The surface this nanobody covered lay mostly near the C-terminus of its target, an excinuclease ABC C subunit domain protein from Bacteroidota. It was a largely polar patch of helices and loops, with a pair of leucines among the glutamines and charged side chains.

Target sequence: MECFVYIIYSEKLDQFYKGQTQNIQKRIERHNAGSEKATKAGCPWRFIWSGQKDSRSEALLLENKLKNLSRKRLIQFMLKYSEGFATQNELLFIQKLS

Starting nanobody: QVQLVESGGGVVQAGGSLRLSCAASGSGYRILSMAWYRQAPGNVRRLVAAIETADGSINYEDSVRGRFTISRDNAENTVSLQMNSLKPEDTAIYYCNVQYIDLRTGKKKQSWGQGTQVTVSS

A model of the two together, with the target as the first chain:
């Protein structure tokens, strides 16, 4: 079963959140419904970037890597793997932060 | 596999114009977007302009808005960048980029051209 690593952004907090899921849209809807303590304070969250992995274990490894990156290196990572951006609008937004 | 061929770079005086062109070829893919990036010496590659194929929406980096125009020839899978009112800070290697679905695997991928040098002299 395929898994996704995703990155969302809160304009309110000026913060990124990294996670993994089998269903990106459903997970982001849960974040924005205020159902998740870790992300409730930052609502609303904007979907920025995702990467597909072949297994849950591969997705967890990438998620852990992204959680350990500084903001600068997280931005550089997304720009390097730019096919992961939700649309070019998110790429341009992130490019302005770099 | 998508193969990209760029053309149109060169040297031009500030205030001048250049037109870049890029043709996508190969088989087994479905194009999602076509774009131009540029890389100035000592800097990272940055998006300049892009067209999304699904809705035809066009996006520009702020520094080129109003001066550059991206266009696509639907019949030929060709993307062009008309660059007017060129400035020395536009000097860079310009790269064509295509994001696509690989029809064999269903996965989203991207391909890059070899790059074409644009030099704007003051």
């Amino acid at each position: 079963m395929e898994c996704f690593v995703y990155i969302i952004y809160s304009e309110k907090l000026d913060q990124f959140y990294k996670g993994q899921t089998q269903n990106i849209q459903k997970r982001i809807e849960r974040h924005n419904a205020g159902s998740e303590k870790a992300t409730k304070a930052g609502c609303p969250w904007r979907f920025i970037w995702s990467g597909q992995k072949d297994s849950r274990s591969e997705a967890l490894l990438l998620e852990n890597k992204l959680k350990n990156l500084s903001r600068k290196r997280l931005i550089q990572f997304m720009l390097k793997y730019s096919e992961g951006f939700a649309t070019q609008n998110e790429l341009l937004f992130i490019q302005k932060l770099s | 596999q998508v193969q990209l061929v760029e053309s149109g770079g060169g040297v031009v005086q500030a205030g001048g114009s250049l037109r870049l062109s890029c043709a996508a070829s190969g088989s087994g893919y479905r194009i999602l977007s076509m774009a131009w990036y540029r890389q100035a010496p000592g800097n990272v590659r940055r998006l300049v302009a892009a067209i999304e194929t699904a809705d035809g929406s066009i996006n520009y980096e702020d520094s080129v808005r109003g001066r550059f125009t991206i266009s696509r020839d639907n019949a030929e899978n060709t993307v062009s960048l008309q660059m007017n009112s060129l400035k020395p800070e536009d000097t860079a290697i310009y790269y064509c980029n295509v994001q696509y679905i690989d029809l064999r695997t269903g996965k989203k991928k991207q391909s890059w051209g070899q790059g074409t040098q644009v030099t704007v002299s003051s």

Nothing was measured in a lab: the structures were predicted, and every outcome was judged from the computed interface. Numbering runs sequentially along each chain and follows no antibody scheme.

At the start, binder S33 (CDR1), A50 and E52 (CDR2) gathered around target Q88, while binder N59 (CDR2) rested on target L92. In CDR3, Q99, K108 and Q110 met the target's S82–E83 segment, and K107 paired with target D54. Framework residues R46, L47 and D62 covered the target from Q88 to S98.

## Design 1: Q110H

Q110H, in CDR3, was predicted to be harmful. Glutamine had hydrogen-bonded to target S82 and E83, whereas histidine only lay against E83. Binder Y37 gained contact with target L91, but binder Q99 and K107 lost their contacts, suggesting that the ring unsettled the loop.

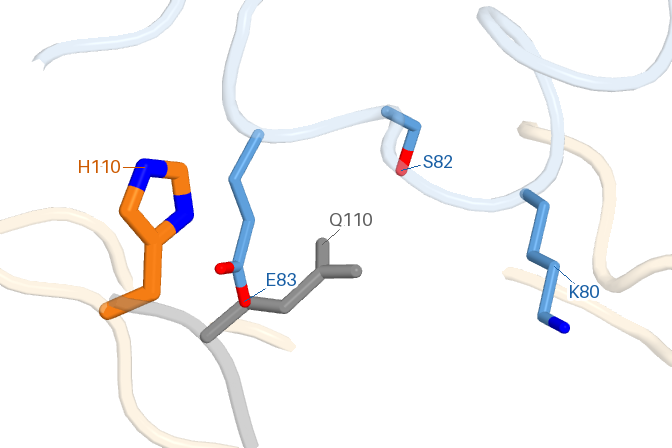
Q110H beside target K80, S82 and E83, with the old side chain gray, the new one orange and target residues blue. The close-ups each come from a single predicted structure, whose polar contacts are dashed; only those that persist from model to model count as bonds in the text.

## Design 2: S33Y, N59T, K108Y, Q110L

Combining S33Y, N59T, K108Y and Q110L gave a far poorer predicted binder. The old residues had engaged target Q88, L92, S82 and E83. The variant could not be placed reliably on the target, so its contacts offered no explanation.

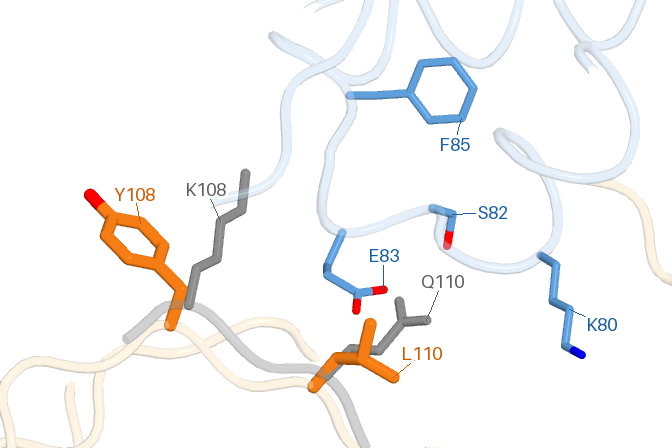
Q110L and K108Y overlaid on the parent pose, near target S82, E83 and F85.

## Design 3: A50H, E52L, N59A, K107S

With A50H, E52L, N59A and K107S, predicted binding was much weaker. The set altered the CDR2 face over target Q88 and L92 and removed the charge that paired with target D54. No dependable binding mode emerged to show which change mattered.

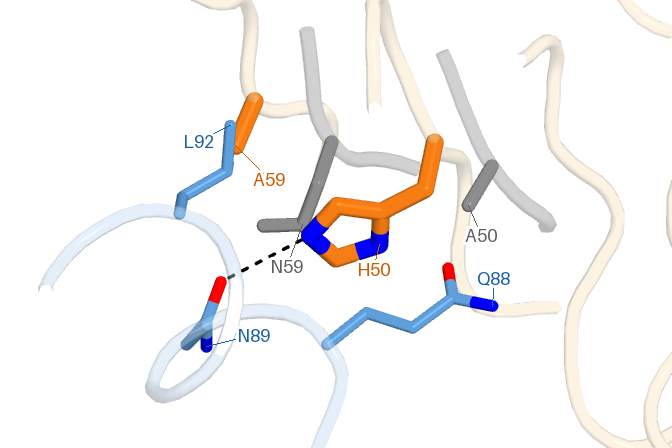
N59A and A50H with target Q88, N89 and L92.

## Design 4: A50Q, E52N, K107R, Q110H

A50Q, E52N, K107R and Q110H together came out far behind in the prediction. All the new side chains could form hydrogen bonds, yet the nanobody's placement was uncertain. Simply offering polar groups to a polar surface was apparently not enough.

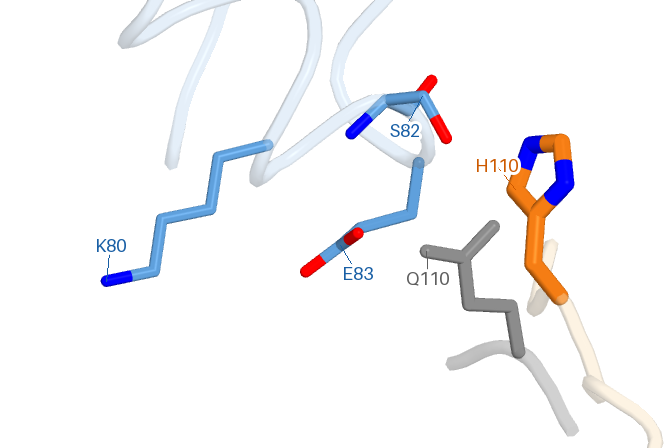
Q110H near target K80, S82 and E83.

## Design 5: N59Y

N59Y, in CDR2, was predicted to be advantageous. Asparagine had touched target L92, while tyrosine lay against target Q88 and N89. A broad aromatic ring can pack against amide side chains, which may explain the gain. This became the parent sequence.

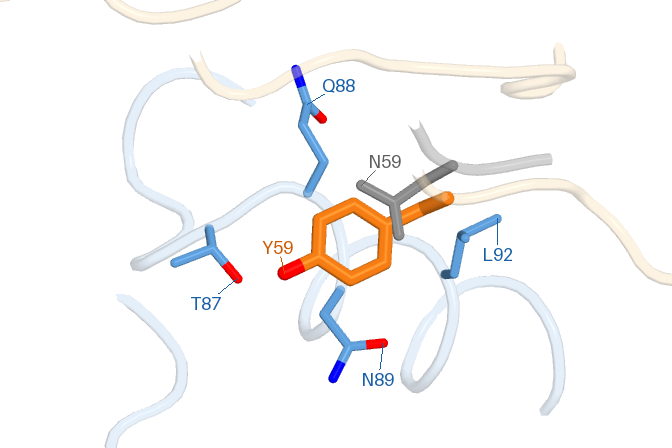
N59Y among target T87, Q88, N89 and L92.

## Design 6: S33T, N97F, Q99L, K108E

Adding S33T, N97F, Q99L and K108E was predicted to be very damaging, and left no trustworthy pose. In the parent sequence, binder K108 hydrogen-bonded to the backbone of target E83 and F85. A glutamate there might be repelled by E83, although that replacement was never tested alone.

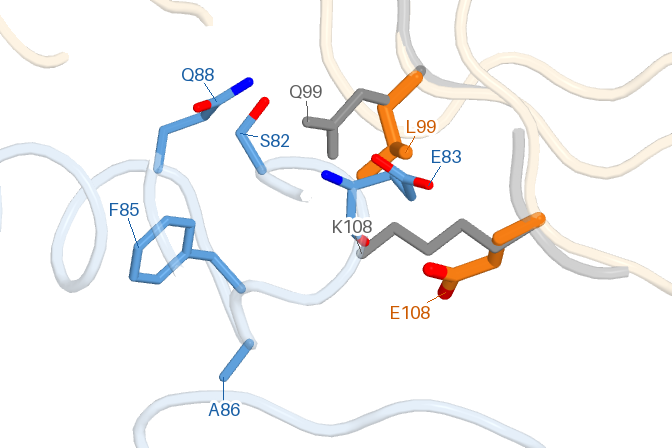
K108E and Q99L overlaid on the parent pose, near target S82, E83, F85 and Q88.

## Design 7: A50I, Q99N, K107T, K108E

The variant carrying A50I, Q99N, K107T and K108E was a much poorer predicted binder. It gave up the CDR3 lysines facing target D54 and E83, plausibly spoiling the charge match. With its position unresolved, crowding of target Q88 by the isoleucine was also possible.

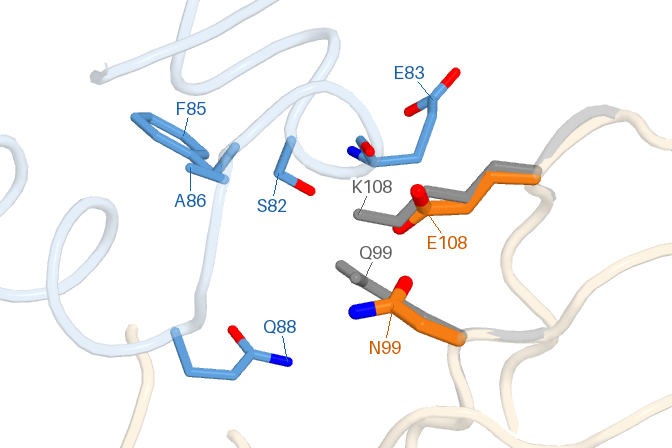
K108E and Q99N superimposed on the parent pose, with target S82, E83, F85 and Q88.

## Design 8: A50T

Predicted binding was weaker with A50T in CDR2. Threonine touched target Q88 as alanine had, but the hydrogen bond from binder S33 to Q88 disappeared. The branched side chain probably took up room that the glutamine needed.

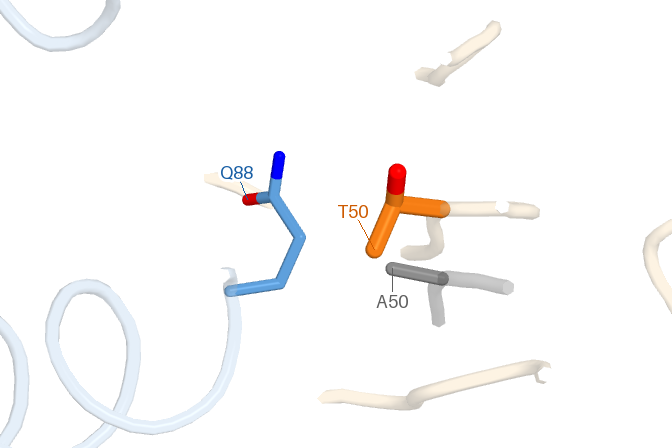
A50T next to target Q88.

## Design 9: A50T, E52Y, Y59P, N97G

Together, A50T, E52Y, Y59P and N97G were predicted to be very harmful. The new Y52 packed against target T87 and Q88 and hydrogen-bonded to Q88 and N89. However, proline traded the ring contacts of position 59 for target L92, while binder K108 lost target E83 and binder Q110 lost its bond to target S82. Local gains seemingly could not offset losses across the interface.

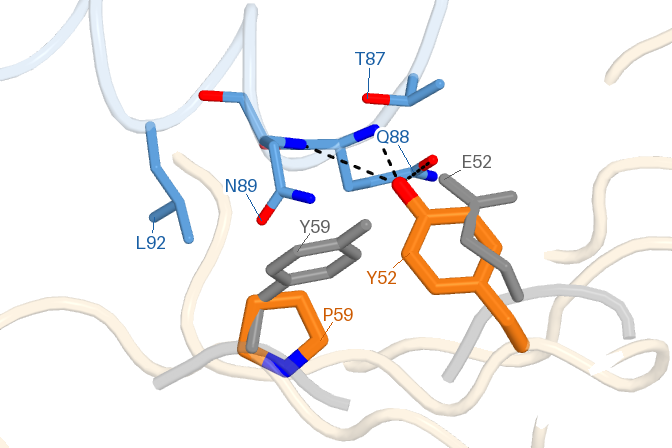
E52Y and Y59P with target T87, Q88, N89 and L92.

## Design 10: Q110L

Q110L was predicted to be tolerated, with about no change, and was not carried forward. Leucine exchanged the hydrogen bonds to target S82 and E83 for packing against E83. Those bonds therefore looked dispensable, and histidine's earlier cost may have reflected its shape or the different parent sequence.

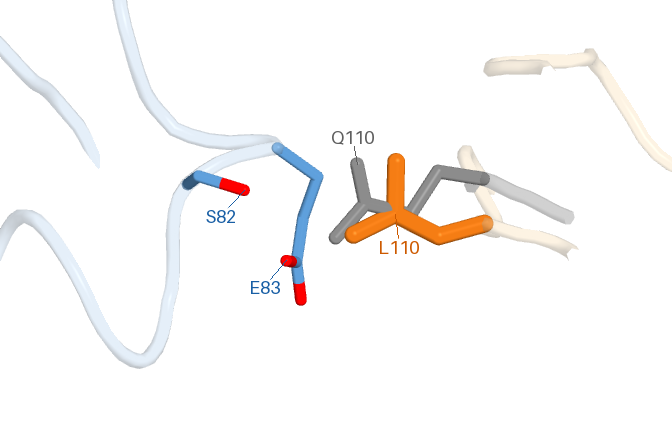
Q110L beside target S82 and E83.

## Design 11: A50L, Y59R, K108Q, Q110P

A50L, Y59R, K108Q and Q110P made predicted binding far weaker. They added bulk and removed a ring near target Q88, and put a backbone-restricting proline near target E83. Any of these could have contributed, but the modelled complex was too uncertain to tell.

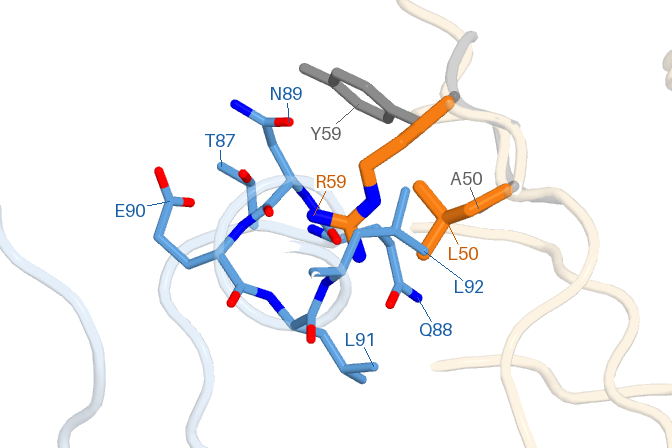
Y59R and A50L overlaid on the parent pose, near target Q88, N89, L91 and L92.

## Design 12: E52N

E52N alone was predicted to be severely damaging. This CDR2 glutamate had hydrogen-bonded to the backbone of target Q88, and with asparagine no reliable pose was found. Its length or charge may have mattered. This replacement could also have contributed to the result of design 4.

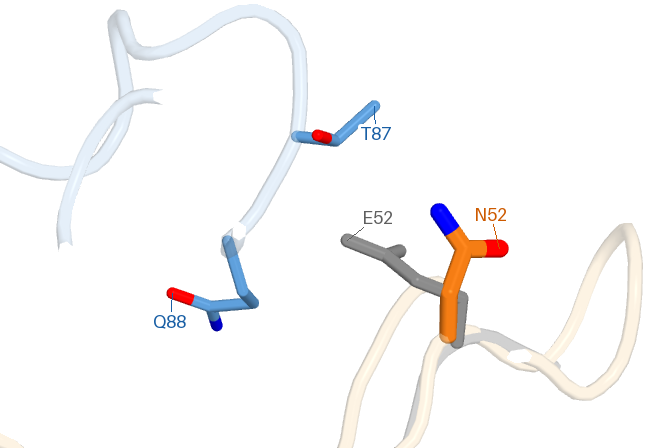
E52N superimposed on the parent pose, beside target T87 and Q88.

## Design 13: S33Y, Y59F, N97S, Q99I

S33Y, Y59F, N97S and Q99I came out ahead in the prediction, and all four entered the parent sequence. Y33 packed against target Q88 in place of serine's hydrogen bond, and F59 kept the ring contacts with target Q88 and N89. In CDR3, I99 settled against target E83, which glutamine had only grazed, while position 97 still made no consistent contact.

Elsewhere, binder Y37 gained a hydrogen bond to target S82, binder Q110 switched its bond from the side chain of target E83 to its backbone, and binder E52 lost its bond to target Q88. Closer packing around Q88 and E83 is a reasonable explanation, but no single replacement can take the credit. S33Y had also appeared in design 2, a reminder that a group's outcome says little about each member.

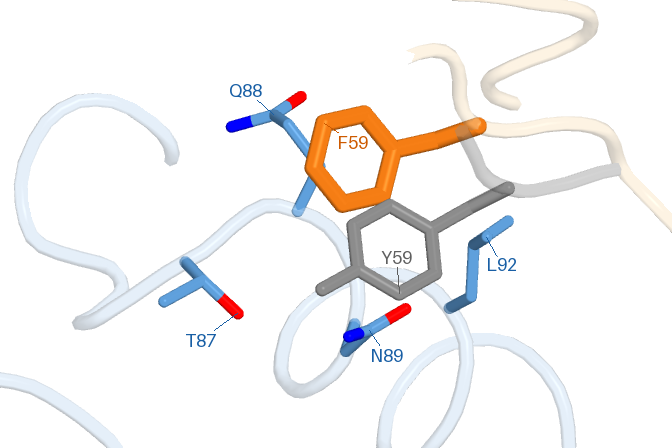
Y59F with target T87, Q88, N89 and L92.

## Design 14: F59Y

Restoring tyrosine with F59Y was predicted to be harmless but brought no gain, so F59 stayed. Both rings lay against target Q88 and N89, implying that the ring did the work and the hydroxyl added little.

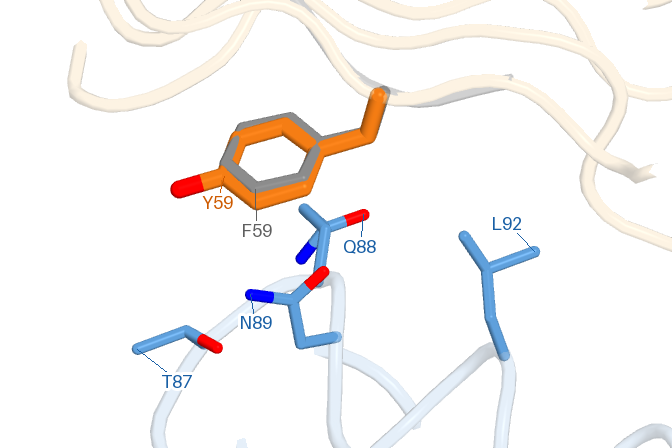
F59Y with target T87, Q88, N89 and L92.

## Design 15: Y33S, K107R, K108R, K109E

Y33S, K107R, K108R and K109E produced a far poorer predicted binder. The arginines preserved the salt bridge to target D54 and the bond to the backbone of target E83, but serine scarcely reached target Q88. Binder position 109 only brushed E83, before and after. The lost ring and the added negative charge were both plausible causes.

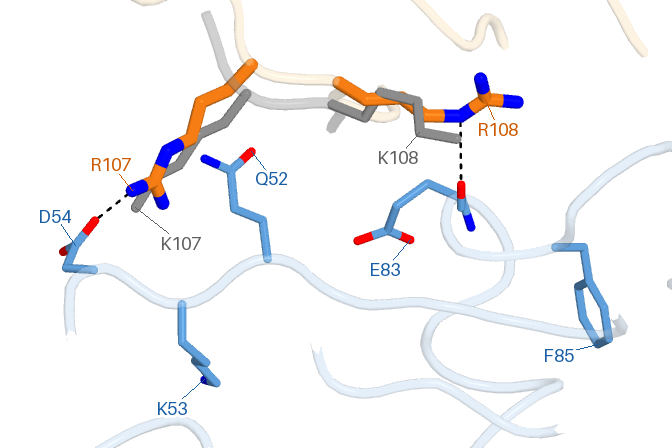
K108R and K107R near target D54, E83 and F85.

## Design 16: Y33F

Y33F, in CDR1, came out behind in the prediction. Phenylalanine still rested on target Q88, but binder K108 lost its bond to the backbone of target E83. Here the hydroxyl seemed to matter, although the contacts did not show how.

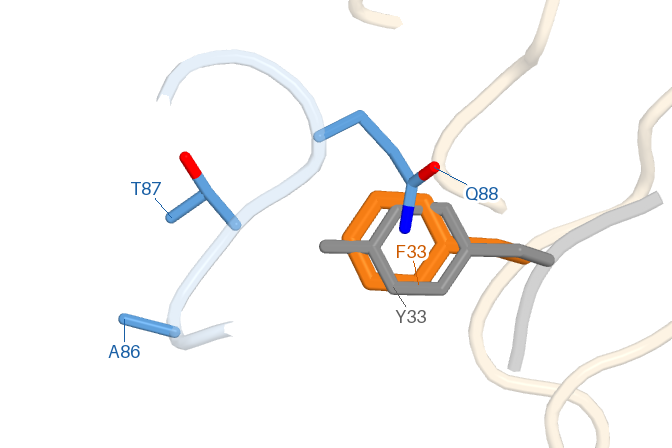
Y33F beside target A86, T87 and Q88.

## Design 17: Y33N, A50L, F59N, I99S

Predicted binding was much weaker after Y33N, A50L, F59N and I99S. Binder N33 and S99 made no lasting contact with the target, L50 stayed on target Q88, and N59 touched target Q88 and L92 but not N89. The result was consistent with a need for large packing side chains at 33, 59 and 99, though bulk at 50 may also have hurt.

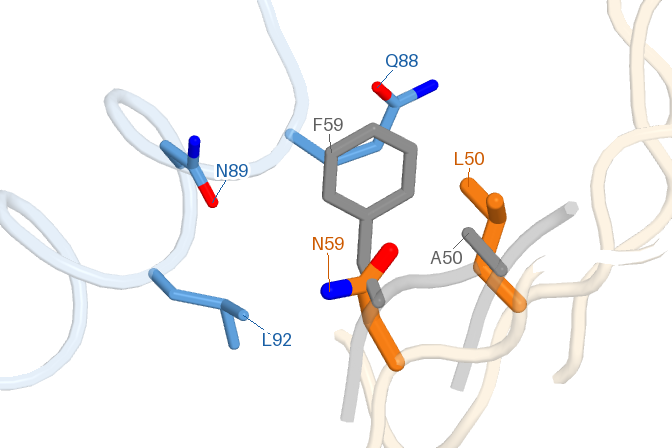
F59N and A50L with target Q88, N89 and L92.

## Design 18: Y33S, F59K, K107S, Q110Y

The set Y33S, F59K, K107S and Q110Y was predicted to be highly damaging. It removed the rings around target Q88 and the partner of target D54, and enlarged the residue facing target S82 and E83. No credible pose remained to separate these effects.

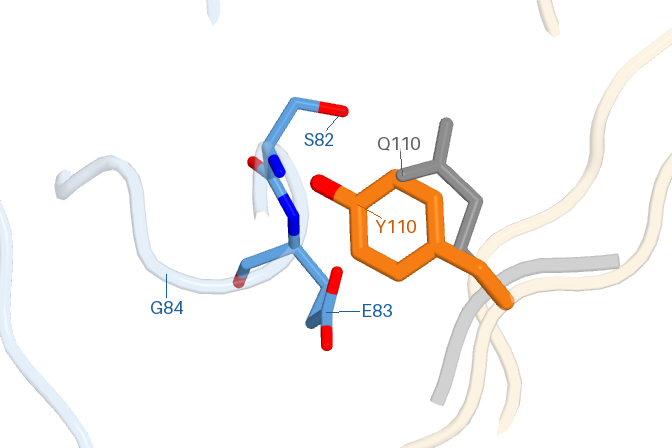
Q110Y overlaid on the parent pose, near target S82, E83 and G84.

## Design 19: Y33R

Y33R fell far behind in the prediction. Arginine touched target Q88 as tyrosine had, so the contacts alone did not explain the drop. A flexible, charged side chain may be a poor substitute for a rigid ring here.

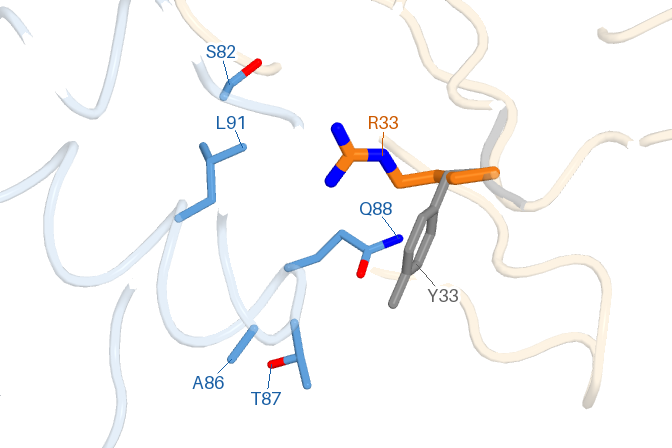
Y33R among target S82, A86, T87, Q88 and L91.

## What the predictions favored

The best predicted binder was design 13, which differed from the start by S33Y, N59F, N97S and Q99I. It came out far ahead of the starting nanobody in the prediction, though confidence in its modelled interface was only moderate.

Final sequence: QVQLVESGGGVVQAGGSLRLSCAASGSGYRILYMAWYRQAPGNVRRLVAAIETADGSIFYEDSVRGRFTISRDNAENTVSLQMNSLKPEDTAIYYCSVIYIDLRTGKKKQSWGQGTQVTVSS

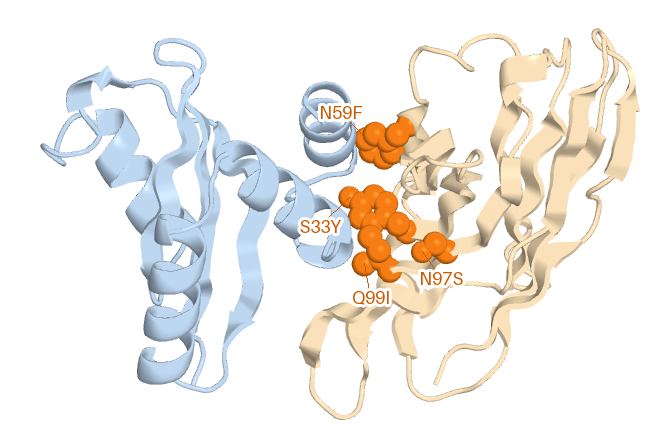
The whole final complex, with the target pale blue, the binder pale orange and side chains that differ from the start as orange spheres.

Above all, the predictions favored enclosing target Q88. That meant tyrosine at binder position 33, either phenylalanine or tyrosine at 59, and a small alanine at 50. Glutamate at 52 was strongly preferred to asparagine, although its hydrogen bond was absent from the final model.

Toward target E83 and D54, the favored design offered isoleucine at 99 and lysines at 107 and 108, positions that were only ever changed in groups. Binder position 110 accepted glutamine or leucine. The framework residues Y37, R46, L47 and D62 also contacted the target, but were never varied.

The predictions argued against enlarging binder position 50, replacing the tyrosine at 33, and putting asparagine at 52 or histidine at 110. Less directly, they discouraged removing the ring at 59 or placing acidic residues in the part of CDR3 that faced the target's negative charges.